Mutating a nanobody against a Rhodospirillales antibiotic biosynthesis monooxygenase

Target, the antibiotic biosynthesis monooxygenase from Rhodospirillales: MTGKSMAQGVWQLVRVEVRPDLVEAFLEVQGANAAGSRQEPGCERFQVARARGEEQPGGPAIFYFWEEFRDEAAIDAHRQAPHFQAWKRWLETQPDGAVTRKGIRLEPTGI

Starting nanobody (numbered sequentially, not by an antibody scheme): DVQLQASGGGSVQAGGSLRLSCVASQNIDDLAFMGWYRQVPGSQRERVALIAGSFTEYAGSVEGRFTISRDNAKNSIYLQMNNLKPEDSAVYYCRALLRRFYWGQGTQVTVSS

Predicted complex (target, then binder):
């Protein structure tokens, strides 16, 4: 055994909270990021979904990204891609707290 | 607030070419999304092309015929439109996405058969 997980791939679950007035812009920027990501050789899946059931009245819109990459090199390539860099820059231009992001690295279990 | 001024529209026969220009009133971050949209009367605006840094994306109906480009020194984006078809006739708008959307005035493109 090489000490790696029993399943191949490197997966990510990303949660993003978006101030309601920024949702249209977010969807365009993330739409481009998702479209570009799906064309990366090392990206096996990239999905963006809205968690309306988790949202509170007057609170942020809540989105989840489900991301599957072949390996660490694929994630590194993704982070260098122009569609990712454009998403990152847009996020950086927002006022503090207007758009927040938290990602969790996951290993497939093979089940 | 940024102002965008689109130009370069006109009339052309099918198979012809036009180049649209859009000048911003101030410098816009190279990684900010800019794009071209078009609208035929009675329809919603549709996205034609987007650019952010080296990222570009095109509507399927124009891919291979249209090219978006950017000249940051002139605060401008362009749309080179080749092999024009009558269905490309529309009012074309440029748009910048900073924190929010900013739209330019439209420029008419008319392609006759």
């Amino acid at each position: 055994m090489t000490g790696k997980s029993m399943a191949q791939g490197v997966w990510q679950l990303v949660r993003v909270e978006v101030r309601p007035d920024l949702v249209e812009a977010f969807l365009e920027v993330q739409g481009a990021n998702a479209a570009g990501s799906r064309q990366e050789p090392g990206c096996e899946r990239f999905q963006v979904a809205r968690a309306r059931g988790e949202e509170q009245p007057g609170g942020p819109a809540i989105f989840y990204f489900w991301e599957e990459f072949r390996d660490e090199a694929a994630i590194d390539a993704h982070r260098q891609a122009p569609h990712f860099q454009a998403w990152k820059r847009w996020l950086e231009t927002q006022p503090d707290g207007a758009v927040t992001r938290k990602g969790i690295r996951l290993e497939p279990t093979g089940i | 607030d940024v102002q965008l001024q689109a130009s370069g529209g006109g009339s052309v026969q099918a198979g012809g070419s036009l180049r649209l220009s859009c000048v911003a009133s101030q410098n816009i971050d190279d990684l900010a999304f800019m794009g071209w949209y078009r609208q035929v009367p009675g329809s919603q605006r549709e996205r034609v092309a987007l650019i952010a840094g080296s990222f570009t994306e095109y509507a399927g109906s124009v891919e291979g015929r249209f090219t978006i480009s950017r000249d940051n020194a002139k605060n401008s984006i362009y749309l080179q439109m080749n092999n024009l078809k009558p269905e490309d006739s529309a009012v074309y708008y440029c748009r910048a996405l900073l924190r929010r959307f900013y739209w330019g005035q439209g420029t008419q493109v008319t392609v006759s058969s």

Every structure described here, and every gain, loss or lack of effect, was estimated by computation rather than measured.

1. Phe101 to Leu, in the nanobody's CDR3, was predicted to be deleterious relative to the starting design, which served as the first reference. The phenylalanine had packed against Glu24 and Ala25 on a target helix, whereas leucine kept only Glu24. The nanobody's Leu97 gained a contact with the target's Trp90, but that did not compensate. The broader aromatic ring probably covered this stretch of helix better, and Phe101 was kept.

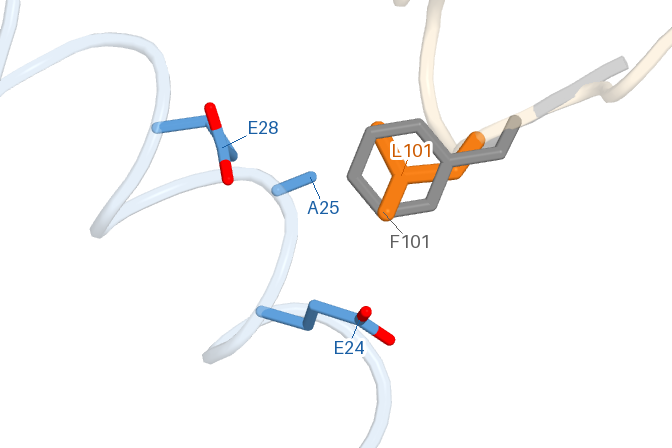
Phe101 to Leu beside the target's Glu24, Ala25 and Glu28, with the old side chain in gray, the new one in orange and target residues in blue. Dashes in these pictures mark polar contacts in a single prediction; only those that persist from model to model count as bonds in the text.

2. Asp29 to Thr, in CDR1, was predicted to be strongly deleterious. The aspartate had packed against the target's Arg89 and formed a salt bridge with it. With threonine, the nanobody could no longer be placed on the target with confidence, so there were no reliable new contacts to compare. Threonine can hydrogen bond but carries no charge, which suggests that the pairing with Arg89 helped anchor this loop. The reference did not change.

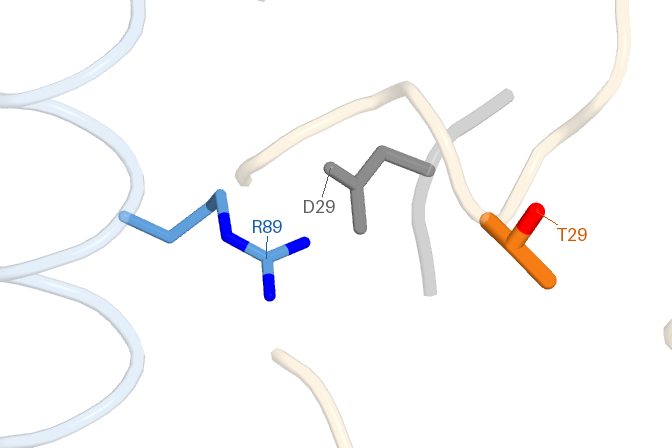
Asp29 to Thr near the target's Arg89, with the variant laid onto the earlier design's pose.

3. Arg95 to Lys, in CDR3, was predicted to be deleterious, and arginine stayed. Both side chains formed a salt bridge with the target's Glu28, so the contacts alone did not explain the difference. Arginine ends in a broad, flat group that can donate hydrogen bonds in several directions, and lysine's compact amine may have fitted the site less well. Preserving the charge was not enough to preserve the predicted binding.

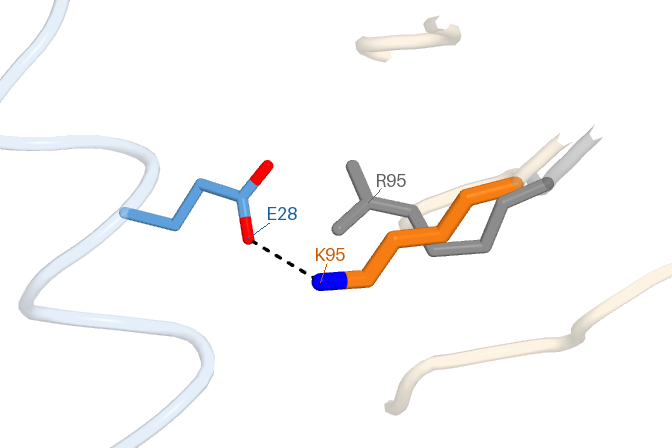
Arg95 to Lys next to the target's Glu28.

4. At the same position, Arg95 to Thr was predicted to be strongly deleterious. Where arginine had reached across to the target's Glu28, the threonine variant gave no dependable binding arrangement. The mutation removed both charge and length, so this variant alone could not say which mattered. A hydroxyl held so close to the backbone was probably unable to reach the glutamate. The starting design remained the reference.

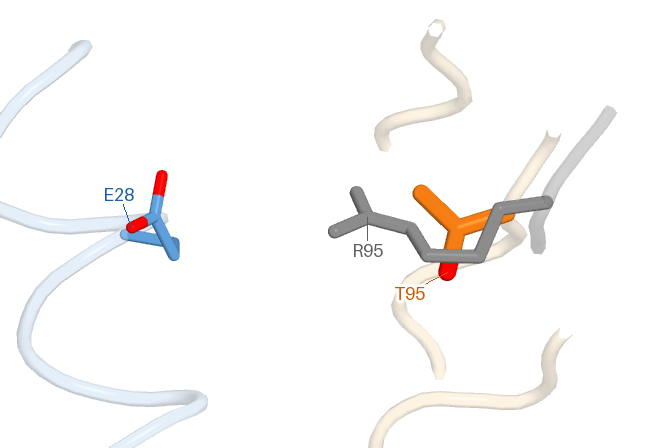
Arg95 to Thr, shown with the target's Glu28.

5. Ala52 to Gly, in CDR2, was also predicted to be strongly deleterious and was discarded. The alanine had only grazed the target's Ala86, yet without its methyl group the complex could not be modelled confidently. So faint a contact hardly accounted for the result. Glycine allows much more backbone freedom, and one possibility is that alanine helped hold the loop in shape.

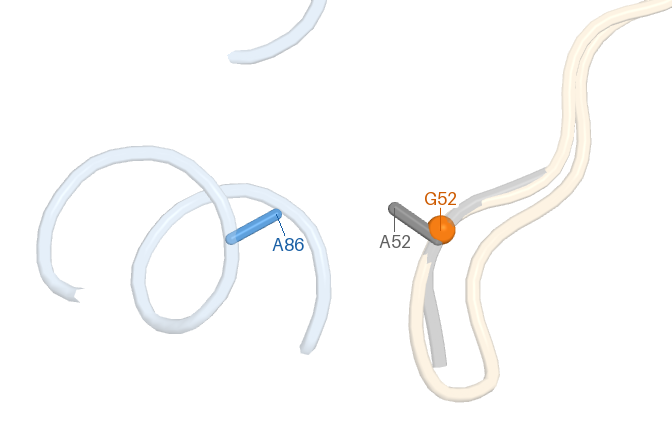
Ala52 to Gly near the target's Ala86, with the variant superimposed on the earlier design's pose.

6. Arg95 to Tyr was predicted to be beneficial, and this variant became the reference. The salt bridge with the target's Glu28 gave way to a hydrogen bond with the same residue, while the nanobody's Arg99 gained a backbone hydrogen bond to the target's Trp90. Position 95 evidently did not need a positive charge. Taken with the lysine and threonine results, this suggested a need for reach and a polar tip, with a flat, fairly rigid side chain fitting best.

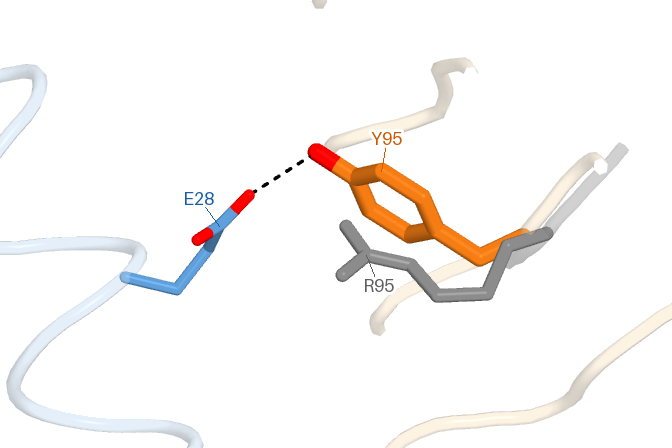
Arg95 to Tyr alongside the target's Glu28.

7. Against the new reference, Tyr95 to Ala was predicted to be strongly deleterious. Alanine had neither the ring nor the hydroxyl with which tyrosine had reached and hydrogen bonded to the target's Glu28, and no trustworthy pose emerged. The earlier gain was therefore unlikely to have come simply from removing arginine. Tyrosine appeared to contribute something of its own, and it was retained.

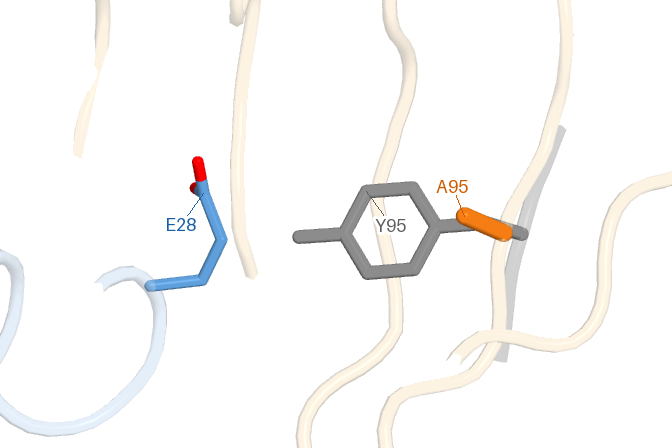
Tyr95 to Ala, with the target's Glu28 drawn.

8. Glu57 to Leu, in CDR2, was predicted to be beneficial and joined Tyr95 in the reference. The glutamate had made only marginal contact with the target's Ala32 and Ala35, whereas leucine packed against Ala35. Elsewhere, the nanobody's Tyr95 began packing against the target's Glu28, and its Arg99 added a backbone hydrogen bond to the target's Gln94. Alanine side chains offer a carboxylate nothing to pair with, so a nonpolar residue was plausibly a better match for this part of the helix.

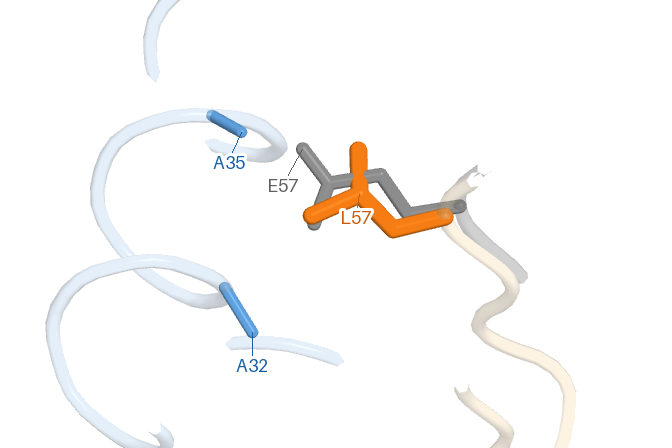
Glu57 to Leu opposite the target's Ala32 and Ala35.

9. Leu31 to Phe, in CDR1, was predicted to be strongly deleterious, so leucine stayed. Leucine had packed against the target's Arg89, which the ring only brushed. The nanobody's Asp29 lost its salt bridge with Arg89, although it and neighboring Asp30 formed backbone hydrogen bonds to that residue. In CDR3, Leu97 traded contact with the target's Val29 for Trp90. Changes this widespread suggested that the bulky ring had shifted the way the nanobody sat, instead of adding useful packing.

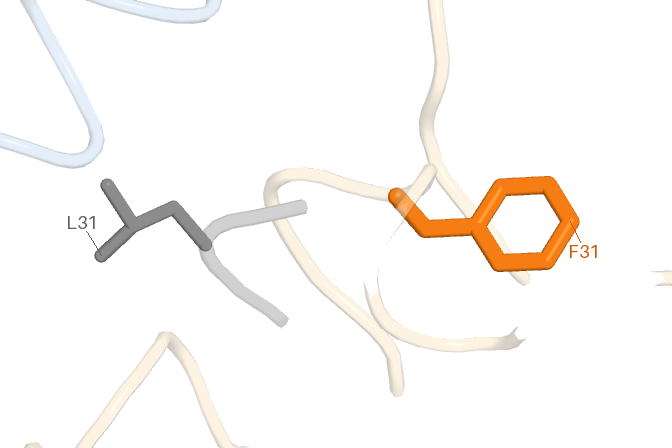
Leu31 to Phe, with the old binder laid onto the new pose and no target residue close enough to be drawn.

10. Ala52 to Gly, now made with Tyr95 and Leu57 in place, was again predicted to be strongly deleterious and was dropped. Alanine's faint touch on the target's Ala86 was replaced by no consistent contact. Further away, the nanobody's Asp29 lost its salt bridge and Leu31 its packing, both with the target's Arg89, and Leu50 came off the target's Ala32. Losses in both CDR1 and CDR2 fitted the idea that Ala52 supported the shape of the binding surface.

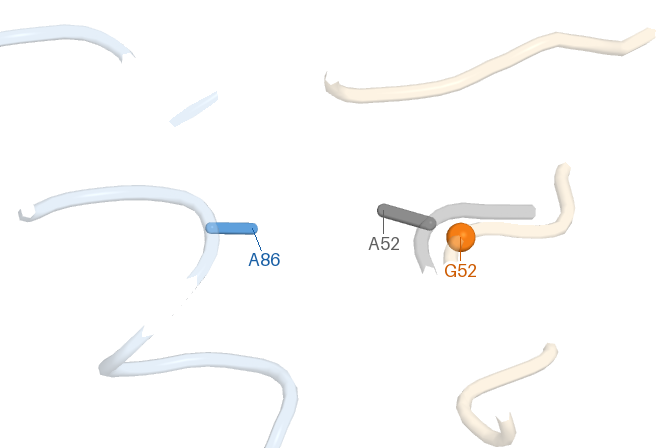
Ala52 to Gly, shown with the target's Ala86.

11. Arg99 to Leu, in CDR3, was predicted to be neutral, and the reference kept its arginine. Leucine preserved the backbone hydrogen bond to the target's Trp90 and the packing against Gln94 and Pro95, although the backbone hydrogen bond to Gln94 disappeared. The charge thus seemed to bring little net benefit. Main-chain bonding and a stretch of hydrocarbon for packing, which either residue could supply, probably did most of the work.

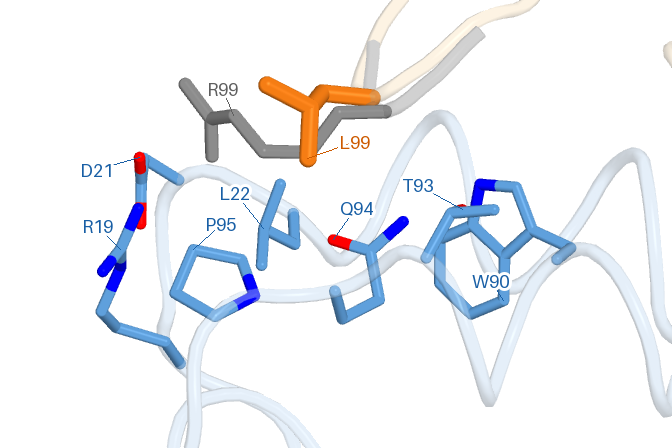
Arg99 to Leu among the target's Arg19, Trp90, Gln94, Pro95 and nearby residues.

12. Leu50 to Pro, in CDR2, was predicted to be deleterious and was not carried forward. Leucine had packed against the target's Ala32, while proline made only a glancing contact with Glu28. The nanobody's Phe55 also lost its packing on the target's Gly36, though Leu97 picked up Trp90. Proline has less reach, restricts the backbone and lacks an amide hydrogen, so it may have both removed a nonpolar contact and disturbed the strand leading into the loop.

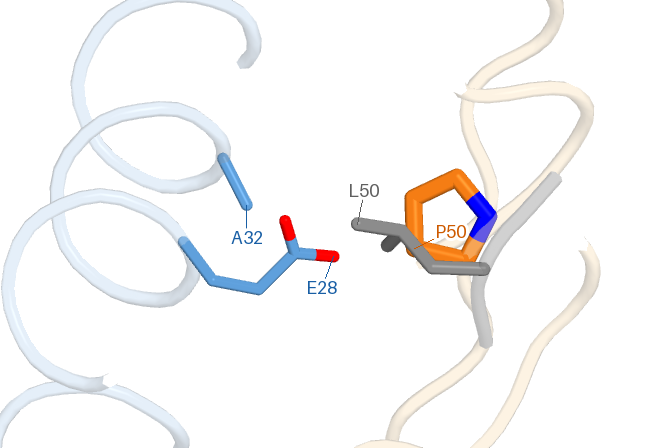
Leu50 to Pro near the target's Glu28 and Ala32.

13. Leu31 to His was predicted to be deleterious, though less so than phenylalanine at this position. Histidine packed against the target's Arg89 just as leucine had, so the contacts offered no clear cause. Since a polar ring and a nonpolar ring had both fared worse, leucine's branched aliphatic shape may simply have suited the space better. The reference was unchanged.

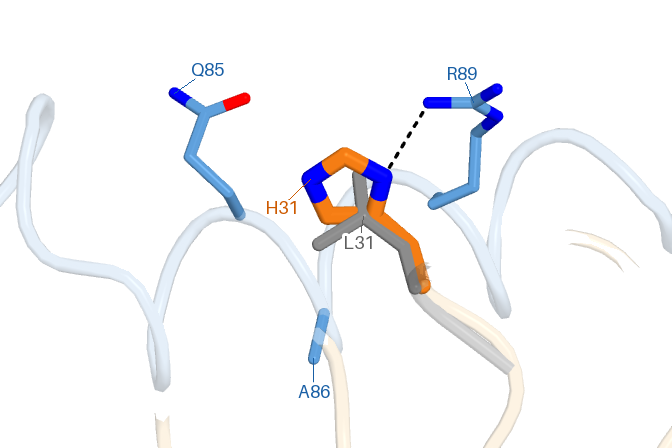
Leu31 to His beside the target's Gln85, Ala86 and Arg89.

14. Phe33 to Leu, in CDR1, was predicted to be beneficial, and the variant took over as the reference. Phenylalanine had packed against the target's Val29, Ala32 and Ala86, bridging separate helices. Leucine kept Val29, gave up the alanines and packed against Glu28 instead. The contacts did not make the gain obvious, but a smaller, more adaptable side chain may have let the nanobody settle more comfortably around Glu28.

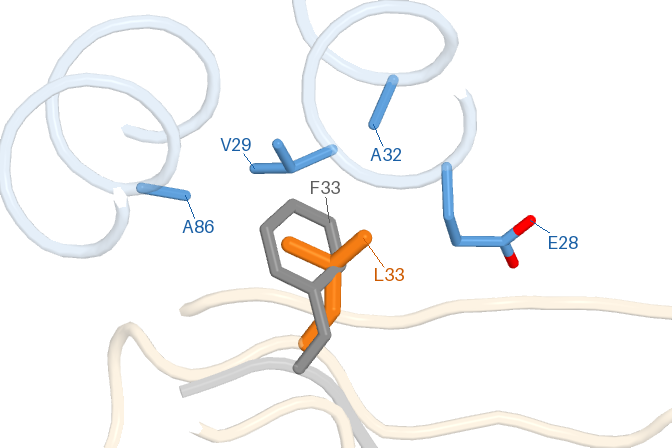
Phe33 to Leu, with the target's Glu28, Val29, Ala32 and Ala86.

15. Tyr95 to Val was predicted to be strongly deleterious, leaving the reference as it was. Tyrosine had both hydrogen bonded to and packed against the target's Glu28, whereas valine made no lasting contact with the target. The nanobody's Leu33 slipped from the target's Val29 to Ala32, while Leu50 lost Ala32 and Leu97 lost Glu28. Like threonine and alanine, valine was probably too short to reach, and nonpolar character alone could not stand in for tyrosine.

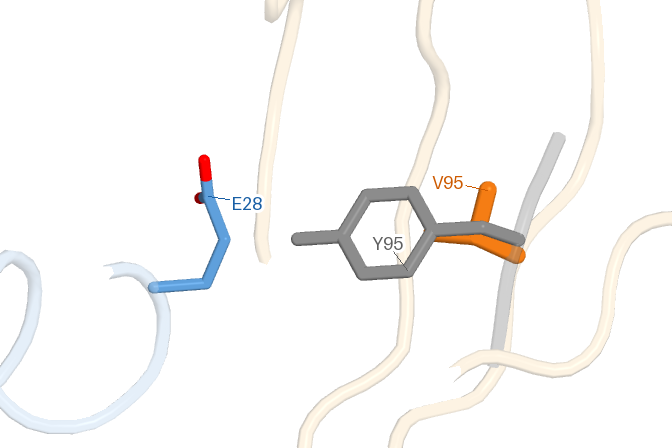
Tyr95 to Val opposite the target's Glu28.

16. Phe55 to Val, in CDR2, was predicted to be strongly deleterious and was set aside. The ring had packed against the target's Ala32, Gly36, Pro82 and His83, and valine kept these except Pro82. The nanobody's Leu50 and Leu57 lost their packing on the target's Ala32 and Ala35, respectively, and Leu98 lost its backbone hydrogen bond to the target's Trp90. New contacts from the nanobody's Leu31 to the target's Pro82 and Ala86, and from Leu33 to Ala32, did not make up for this. The large ring probably filled the space between the helices and steadied the whole pose.

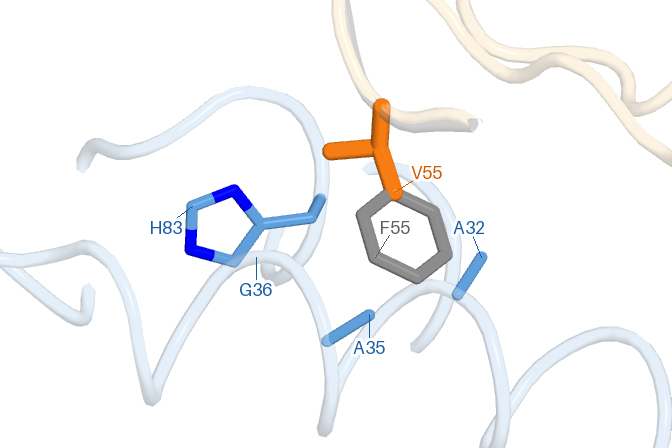
Phe55 to Val near the target's Ala32, Ala35, Gly36 and His83, with the old binder laid onto the new pose.

The best design overall was variant 14, which combined Arg95 to Tyr, Glu57 to Leu and Phe33 to Leu. It was predicted to be a large improvement on the starting nanobody, and its interface was modelled with confidence.

Final nanobody: DVQLQASGGGSVQAGGSLRLSCVASQNIDDLALMGWYRQVPGSQRERVALIAGSFTLYAGSVEGRFTISRDNAKNSIYLQMNNLKPEDSAVYYCYALLRRFYWGQGTQVTVSS

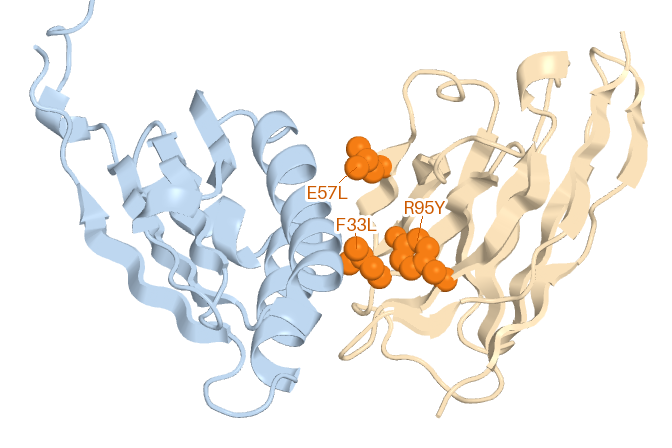
The whole final complex, with the target in pale blue, the nanobody in pale orange and the side chains that differ from the start as orange spheres.

The predictions favored a binder built around the target's Glu28. In the final model, that residue hydrogen bonded with the nanobody's Tyr95 and framework Tyr37 and formed a salt bridge with framework Arg47, although the framework positions were never varied. Position 95 did best with a long aromatic side chain bearing a polar tip. Along the rest of that target helix, from Glu24 to Gly36, the predictions favored nonpolar packing, with leucines at nanobody positions 33, 50 and 57 and phenylalanines at 55 and 101. On the other helix, they favored an acidic residue at nanobody position 29 facing the target's Arg89, with leucine nearby at 31. The nanobody's Leu98 and Arg99 held the target's Trp90 through backbone hydrogen bonds, and position 99 tolerated leucine.

The changes to avoid, according to these predictions, were short side chains or lysine at nanobody position 95, loss of the charge at 29, rings at 31, smaller aliphatic residues at 55 or 101, proline at 50 and glycine at 52, where alanine mattered despite making so little contact with the target.